# Fitting a nanobody to a RelE/ParE family toxin

A surface that mixes hydrophobic side chains with charged ones poses a chemical problem: a binder must cover the former without stranding the latter away from water or a polar partner. The site considered here, formed by helices and strands of a type II toxin-antitoxin RelE/ParE family toxin from Bacillota, presented such a mixture.

Target sequence: MCYEVIPTDKFISDLKFYINKRKYKHIDDDVDIVVEQLEKGVLVGDTINDIKLPNGEDAFKARAKNTDTRVGQSNGYRIIYYVIQNEKTIFLLTVYYKKDDNRIPSKNEIIEIINEFYS

Starting nanobody (VHH): QVQLQESGGGLVQAGGSLRLSCTTSGFTYRNLYVSWFRQAPGEEREFVGEIYLLDDSTRYADSVKGRFTISRDNAKNTFYLQMNSLKTEDTAVYYCARSRKSASDLPLEEIHPWGQGTQVTVSS

A model of the two together, with the target as the first chain:
């Protein structure tokens, strides 16, 4: 195992929301597909430009299928994460379902999640 | 580094109650279940119950269902096993453990980390 993958409080809250309020019972397995790659150091997804993180690190957006709504990666979940390479640590910042417009985070919301984690 | 420490074991009369604690540190995506196992002398560790951290759902072995309850205190990173209506058959070393998936569905080799264990002895 190359990297330790740590969910933030916001990420856990997102998972709980989808499990309990949307009844997406398979979100943990769907997310795990991405987490397995991240643990191996495979930084899947695209960098998110225009977000200035502490220590100059990049945030990434990965895609995952949504088993419960029967959609593939293109229409499924988005996982926002960032990497502290010198600590071999990846923080899962937030997860949202692309088709749930009210839950798509803004850049400022992502920055706030990071700042609360570091405060 | 994830660590677990059980406490609260001891000697109790049959029909009595005891509450075990599992204090844990560290949190990764690989440890979303907290489970309790027990091991009597000469036997393999057997599943007692578990709690899933994402929805607080619990699951119990048939032998303890209705008598044992798992709960948590997030402020203290502590999980409890409340044991009521204890029987002499409940005598064992009790362990807490973490896992990514339901511990009742995993081989023991895939359940990690484990605590050191705490002895529960139920006398008649």
């Amino acid at each position: 195992m190359c990297y330790e993958v740590i969910p933030t409080d916001k990420f856990i809250s997102d998972l709980k929301f989808y499990i309990n309020k949307r009844k997406y019972k398979h979100i943990d397995d769907d997310v795990d597909i991405v987490v397995e790659q991240l643990e191996k150091g495979v930084l899947v997804g695209d960098t998110i430009n225009d977000i200035k993180l502490p220590n100059g690190e990049d945030a990434f957006k990965a895609r995952a299928k949504n088993t419960d709504t029967r959609v593939g990666q293109s229409n499924g979940y988005r996982i926002i994460y960032y990497v502290i390479q010198n600590e071999k640590t990846i923080f899962l910042l937030t997860v949202y379902y692309k088709k749930d417009d009210n839950r798509i985070p803004s850049k400022n919301e992502i920055i706030e999640i990071i700042n609360e984690f570091y405060s | 580094q994830v660590q677990l420490q059980e406490s609260g074991g001891g000697l109790v009369q049959a029909g009595g109650s005891l509450r075990l604690s599992c204090t844990t540190s560290g949190f990764t995506y690989r440890n979303l279940y907290v489970s309790w196992f027990r091991q009597a002398p000469g036997e393999e560790r057997e599943f007692v119950g578990e709690i899933y951290l994402l929805d607080d759902s619990t699951r119990y072995a048939d032998s303890v269902k209705g008598r044992f309850t798992i709960s948590r205190d997030n402020a203290k990173n502590t999980f409890y096993l409340q044991m009521n209506s204890l029987k002499t058959e409940d005598t064992a070393v009790y362990y807490c453990a973490r896992s990514r998936k339901s511990a009742s569905d995993l081989p023991l080799e895939e359940i990690h980390p484990w605590g050191q264990g705490t002895q529960v002895t139920v006398s008649s």

Residues are numbered sequentially along each chain, without an antibody numbering scheme. All structures and binding effects were computed rather than measured. Each design was built on, and compared with, the best one so far, called the baseline.

## The CDR1 and CDR2 contact surface

The first design, Y33H in CDR1 with D55T in CDR2, was predicted to bind less tightly than the starting baseline. Binder Tyr33 had made no persistent contact, and Asp55 had only grazed target Ile19 and Asn20. The variant could not be placed reliably, and these sparse contacts did not explain the loss.

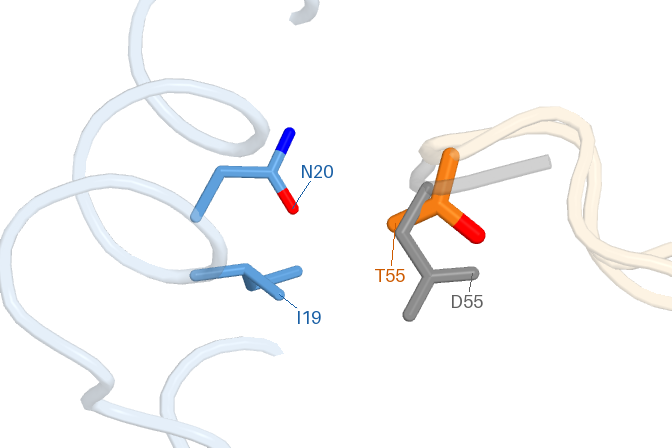
D55T beside target Ile19 and Asn20, with the old side chain in gray, the new one in orange and target residues in blue. These views use one predicted model apiece and draw its polar contacts as dashes; the description keeps to bonds found in a majority of the models.

Once Y52F was made in CDR2, binding was expected to stay about level with the baseline. Binder Tyr52 had hydrogen-bonded to target Asp28, whereas phenylalanine, lacking the hydroxyl, rested against that residue. The ring apparently sufficed, but with no gain the mutation was not kept.

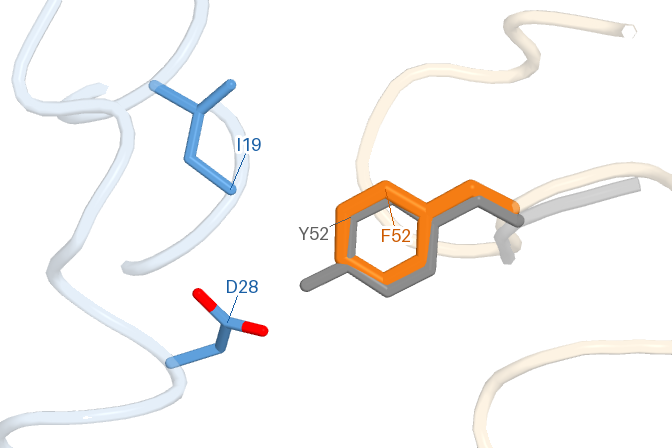
Y52F with target Ile19 and Asp28.

In the model, T28D with Y29F in CDR1 left the binder no better or worse at binding. Binder Tyr29 had formed a backbone-to-backbone hydrogen bond with target Val5, bonded to the backbone of target Asp28, and lain against Val31, Asp32 and Val35. Phe29 lost the hydrogen bonds but nestled against target Leu15, Val31 and Val35. Binder position 28 lost its contact with target Glu4, as did binder Leu54 with target Ile12. Aromatic packing may have compensated, and the baseline stood.

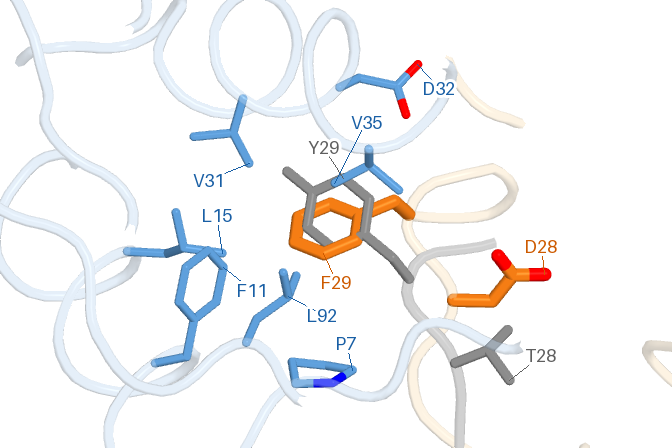
Y29F and T28D among target residues including Leu15, Val31 and Val35.

With L54R and D55N in CDR2, predicted binding came out far weaker, and no dependable pose emerged. Binder Leu54 had covered target Ile12, Leu15 and Ile19, a hydrophobic helix face, while Asp55 was peripheral. Arginine probably suited that face poorly, especially beside target Lys16, although its effect was not isolated.

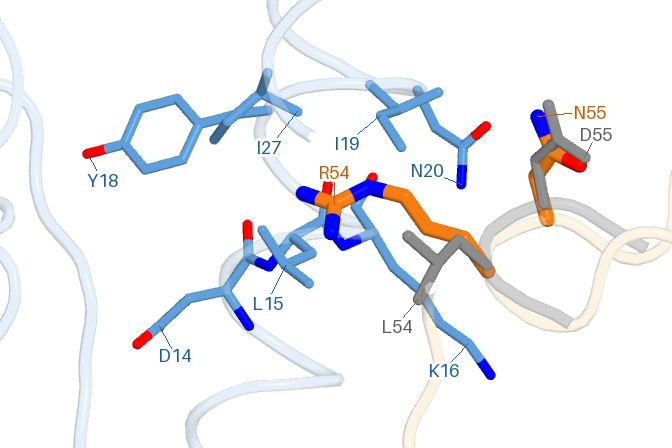
L54R and D55N laid onto the earlier pose, near target Leu15, Lys16, Ile19 and Asn20.

For T28W with D55M, the computed result was a loss of binding relative to the baseline. Binder Thr28 had leaned on target Glu4, and Asp55 had skimmed target Ile19 and Asn20. The larger, more hydrophobic replacements may have fitted these margins badly, but the pose was too uncertain to tell.

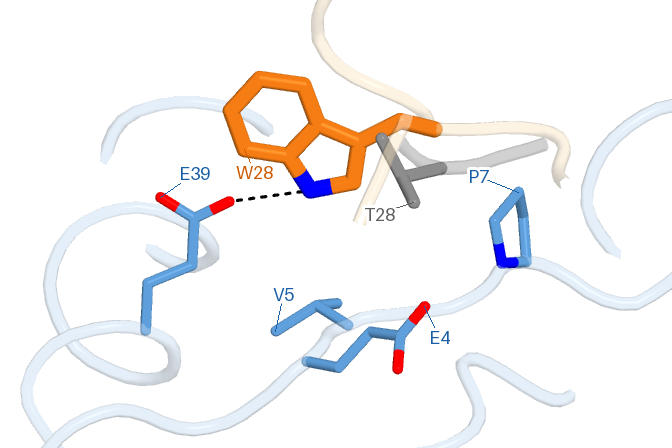
T28W near target Glu4, Val5, Pro7 and Glu39.

Y29P with L54I was expected to lower affinity greatly, and gave no reliable complex. Proline lacks both the aromatic ring that had met target Val31 and Val35 and the amide hydrogen with which a backbone donates a hydrogen bond. Isoleucine moved the branch point of the side chain facing target Leu15. Either mutation could have contributed.

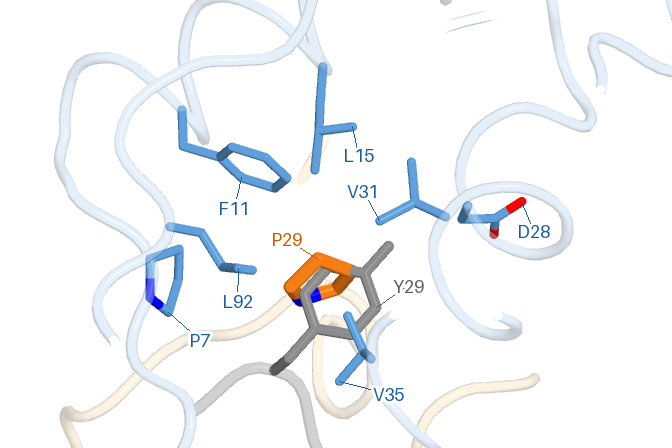
Y29P among target residues including Asp28, Val31 and Val35.

The design carrying L53I and D55T in CDR2 was predicted to bind more tightly than the baseline. Binder Leu53 had merely brushed target Lys16, whereas the backbone of Ile53 hydrogen-bonded to it. Thr55 touched target Ile19 and Asn20 as lightly as aspartate had. The β-branched residues may have adjusted the loop's shape, though neither could be credited alone. Both entered the baseline.

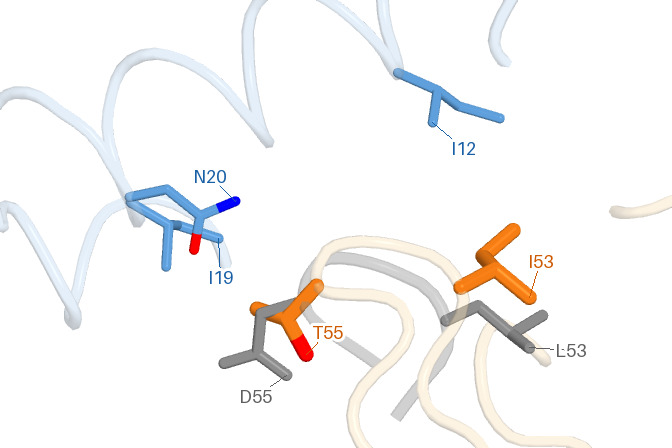
L53I and D55T beside target Ile12, Ile19 and Asn20.

Once Y29N was introduced, binding was expected to decrease relative to this new baseline. No trustworthy pose remained. Asparagine can form hydrogen bonds, but was probably too small and polar to replace a ring lying across target Val31, Asp32 and Val35. That reading also fitted the earlier tolerance of phenylalanine.

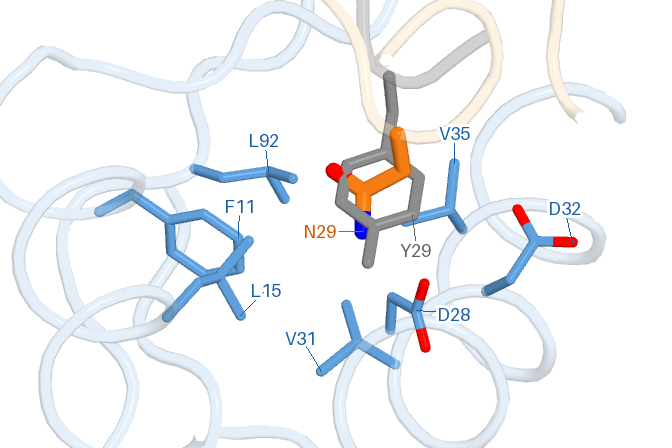
Y29N among target residues including Asp28, Val31, Asp32 and Val35.

In the model, Y52E with L54M appeared to leave the binder worse at binding. Binder Glu52 lost tyrosine's hydrogen bond to target Asp28 and found no lasting partner, plausibly because the carboxylates repelled each other. Met54 retained contact with target Leu15 but not Ile12 or Ile19, suggesting that it covered the helix less well than leucine.

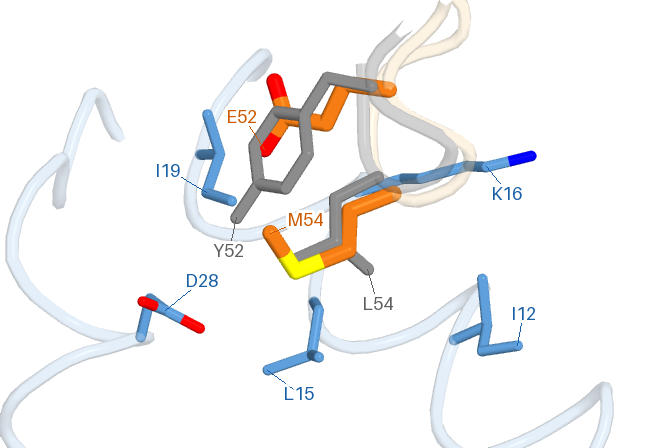
Y52E and L54M with target Ile12, Leu15, Lys16, Ile19 and Asp28.

With Y29E and R30T in CDR1, computed binding came out far weaker, without a credible pose. Binder Arg30 had formed salt bridges with target Asp32 and Glu39. Together the mutations removed that positive charge, deleted the Tyr29 ring and presented a carboxylate to an acidic helix, all plausible costs.

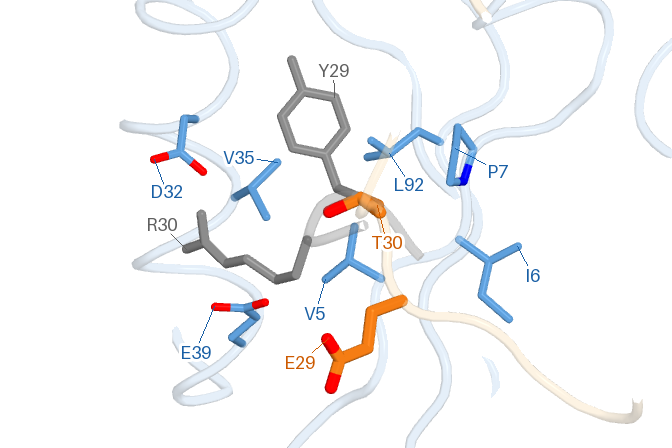
Y29E and R30T laid onto the earlier pose, near target Val5, Asp32, Val35 and Glu39.

## The loop flanks and the helix facing CDR2

For Y33H in CDR1 with H112G in CDR3, the predicted result was a gain in binding, and both were carried forward. Neither position held a steady target contact before or after, so contacts offered no explanation. Y33H had also appeared in a losing pair, a reminder that a paired result cannot be assigned to one member.

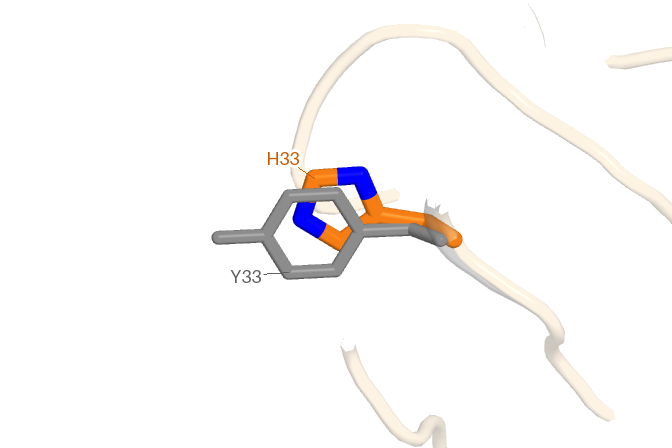
Y33H, with no target residue close enough to draw.

T28D with the reversion I53L was expected to lower affinity sharply. Binder Thr28 had rested on target Glu4, while Ile53 in this baseline only grazed target Ile12 and Lys16. The variant had no dependable pose. Repulsion from target Glu4 was conceivable, but T28D had been tolerated alongside Y29F, so the loss of isoleucine or the changed background may have mattered.

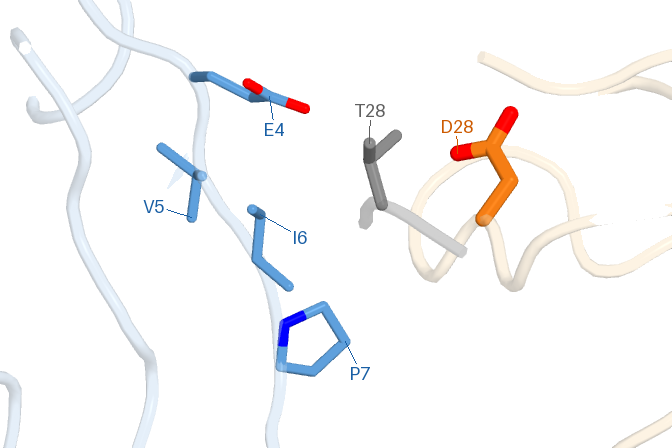
T28D beside target Glu4, Val5, Ile6 and Pro7.

The L54Y design was predicted to bind far less tightly than the baseline. Binder Leu54 had been in contact with target Leu15, and with tyrosine the complex could not be modelled reliably. This single mutation suggested that a large, rigid ring fitted the helix face poorly.

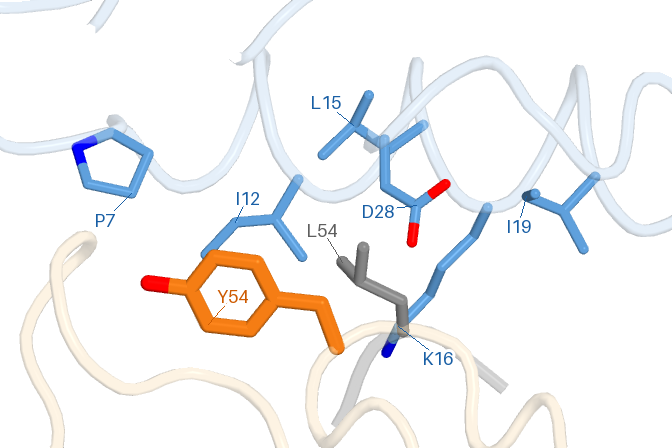
L54Y among target residues including Ile12, Leu15 and Ile19.

Once Y29K and L54H were combined, binding was expected to fall steeply. Lysine replaced the binder's ring against target Val31 and Val35, and histidine replaced its leucine against target Leu15. No convincing pose survived, consistent with both hydrophobic patches having been offered polar partners.

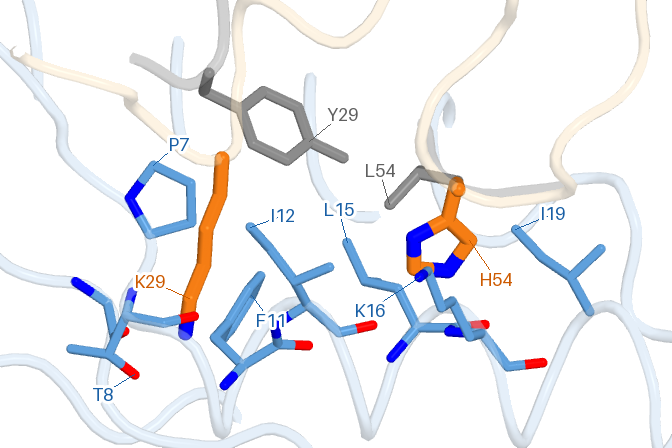
Y29K and L54H laid onto the earlier pose, near target Pro7, Phe11, Ile12, Leu15 and Ile19.

In the model, L54Q alone left the binder far worse at binding, and its placement became uncertain. Glutamine is close to leucine in size but ends in a polar amide. Taken with L54Y, this implied that the surface around target Leu15 favored both a compact shape and nonpolar chemistry.

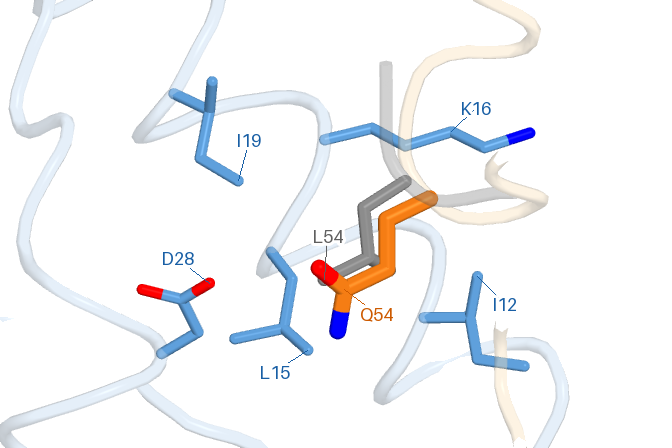
L54Q with target Ile12, Leu15, Lys16, Ile19 and Asp28.

## CDR1 and the target's N-terminal strand

With V34D in CDR1, predicted binding came out stronger, and this design became the baseline. Neither residue contacted the target steadily, but contacts shifted elsewhere. The backbone of binder Gln1 gained a hydrogen bond to target Glu4, and binder Phe27 settled against target Pro7 and Ile12. Binder Arg72 no longer sat near the like charge of target Lys16, while binder Arg30 lost its salt bridge to target Asp32 and its packing against Glu39. The gain was presumably indirect. Position 34 usually faces a nanobody's core, so an aspartate there would warrant a check on folding.

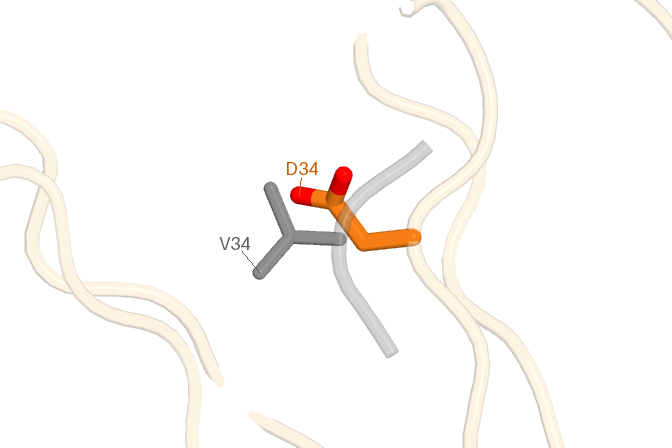
V34D, with no target residue near enough to show.

For T28A, the computed result was a loss of binding. Binder Thr28 had lightly touched the target strand from Glu4 to Pro7, whereas alanine brushed only Val5 and Pro7. Elsewhere, binder Tyr29 gained contact with target Phe11 and binder Arg30 recovered its lost contacts, but binder Arg100 stopped packing against target Asp32. Threonine may have helped seat the loop; the added contacts did not make a better design.

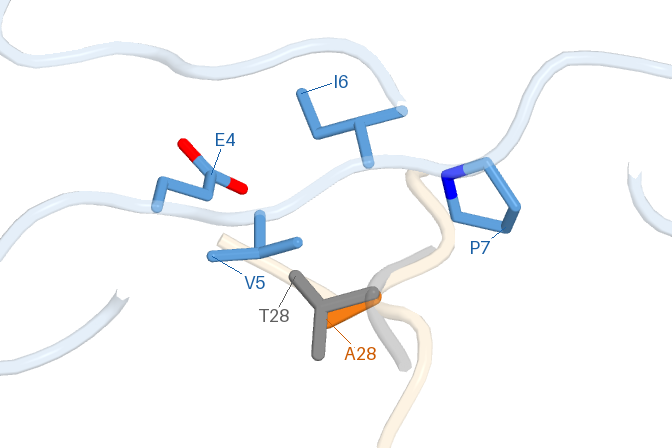
T28A beside target Glu4, Val5, Ile6 and Pro7.

The reversion H33Y was expected to raise affinity, and it was kept. Position 33 still made no persistent contact, but binder Arg30 regained its salt bridge with target Asp32, and binder Arg100 in CDR3 gained one with target Asp28. Tyrosine may have supported the loops bearing these arginines, at least in this background.

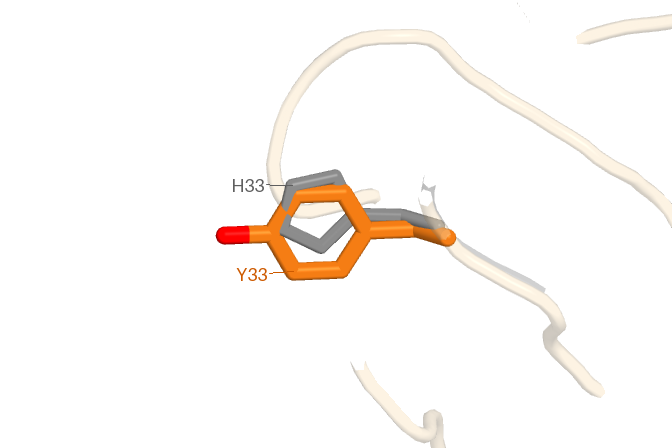
H33Y, with no target residue within drawing distance.

## The interface as a whole

This last design was the best overall, with predicted binding far better than at the start and a confidently modelled interface. It carried V34D, L53I, D55T and H112G.

Final sequence: QVQLQESGGGLVQAGGSLRLSCTTSGFTYRNLYDSWFRQAPGEEREFVGEIYILTDSTRYADSVKGRFTISRDNAKNTFYLQMNSLKTEDTAVYYCARSRKSASDLPLEEIGPWGQGTQVTVSS

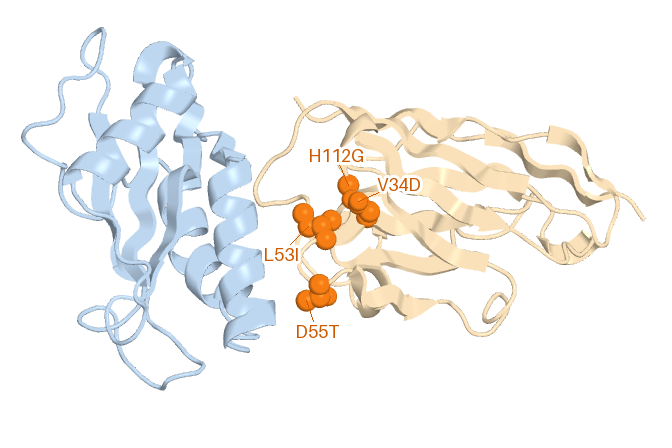
The final complex, with the target in pale blue, the binder in pale orange and side chains that differ from the start as orange spheres.

The predictions favored an aromatic residue at binder position 29 and leucine at 54. In the final complex, Tyr29 lay against target Pro7, Val31, Asp32, Val35 and Leu92 and hydrogen-bonded to the backbones of Val5 and Asp28. Binder Leu54 covered target Ile12 and Leu15, with its backbone bonded to Asn20. Binder Phe27 extended the packing over target Pro7 and Ile12, while binder Tyr52 and Thr55 met target Ile19. Position 52, which also faced target Asp28, accepted either tyrosine or phenylalanine.

The modelled interface answered the acidic helix with arginines: binder Arg30 paired with target Asp32 and Glu39, and binder Arg100 with target Asp28, Asp29 and Asp32, though neither arginine was mutated alone. Binder Arg72 again lay near target Lys16, an unresolved pairing of like charges.

Around these contacts, the predictions favored binder Thr28, Tyr33 and Asp34, along with Ile53 and Thr55 as a pair; the contribution of Gly112 was never isolated. They argued against nonaromatic residues at 29, bulky or polar ones at 54, and designs that brought carboxylates toward the target's acidic helix.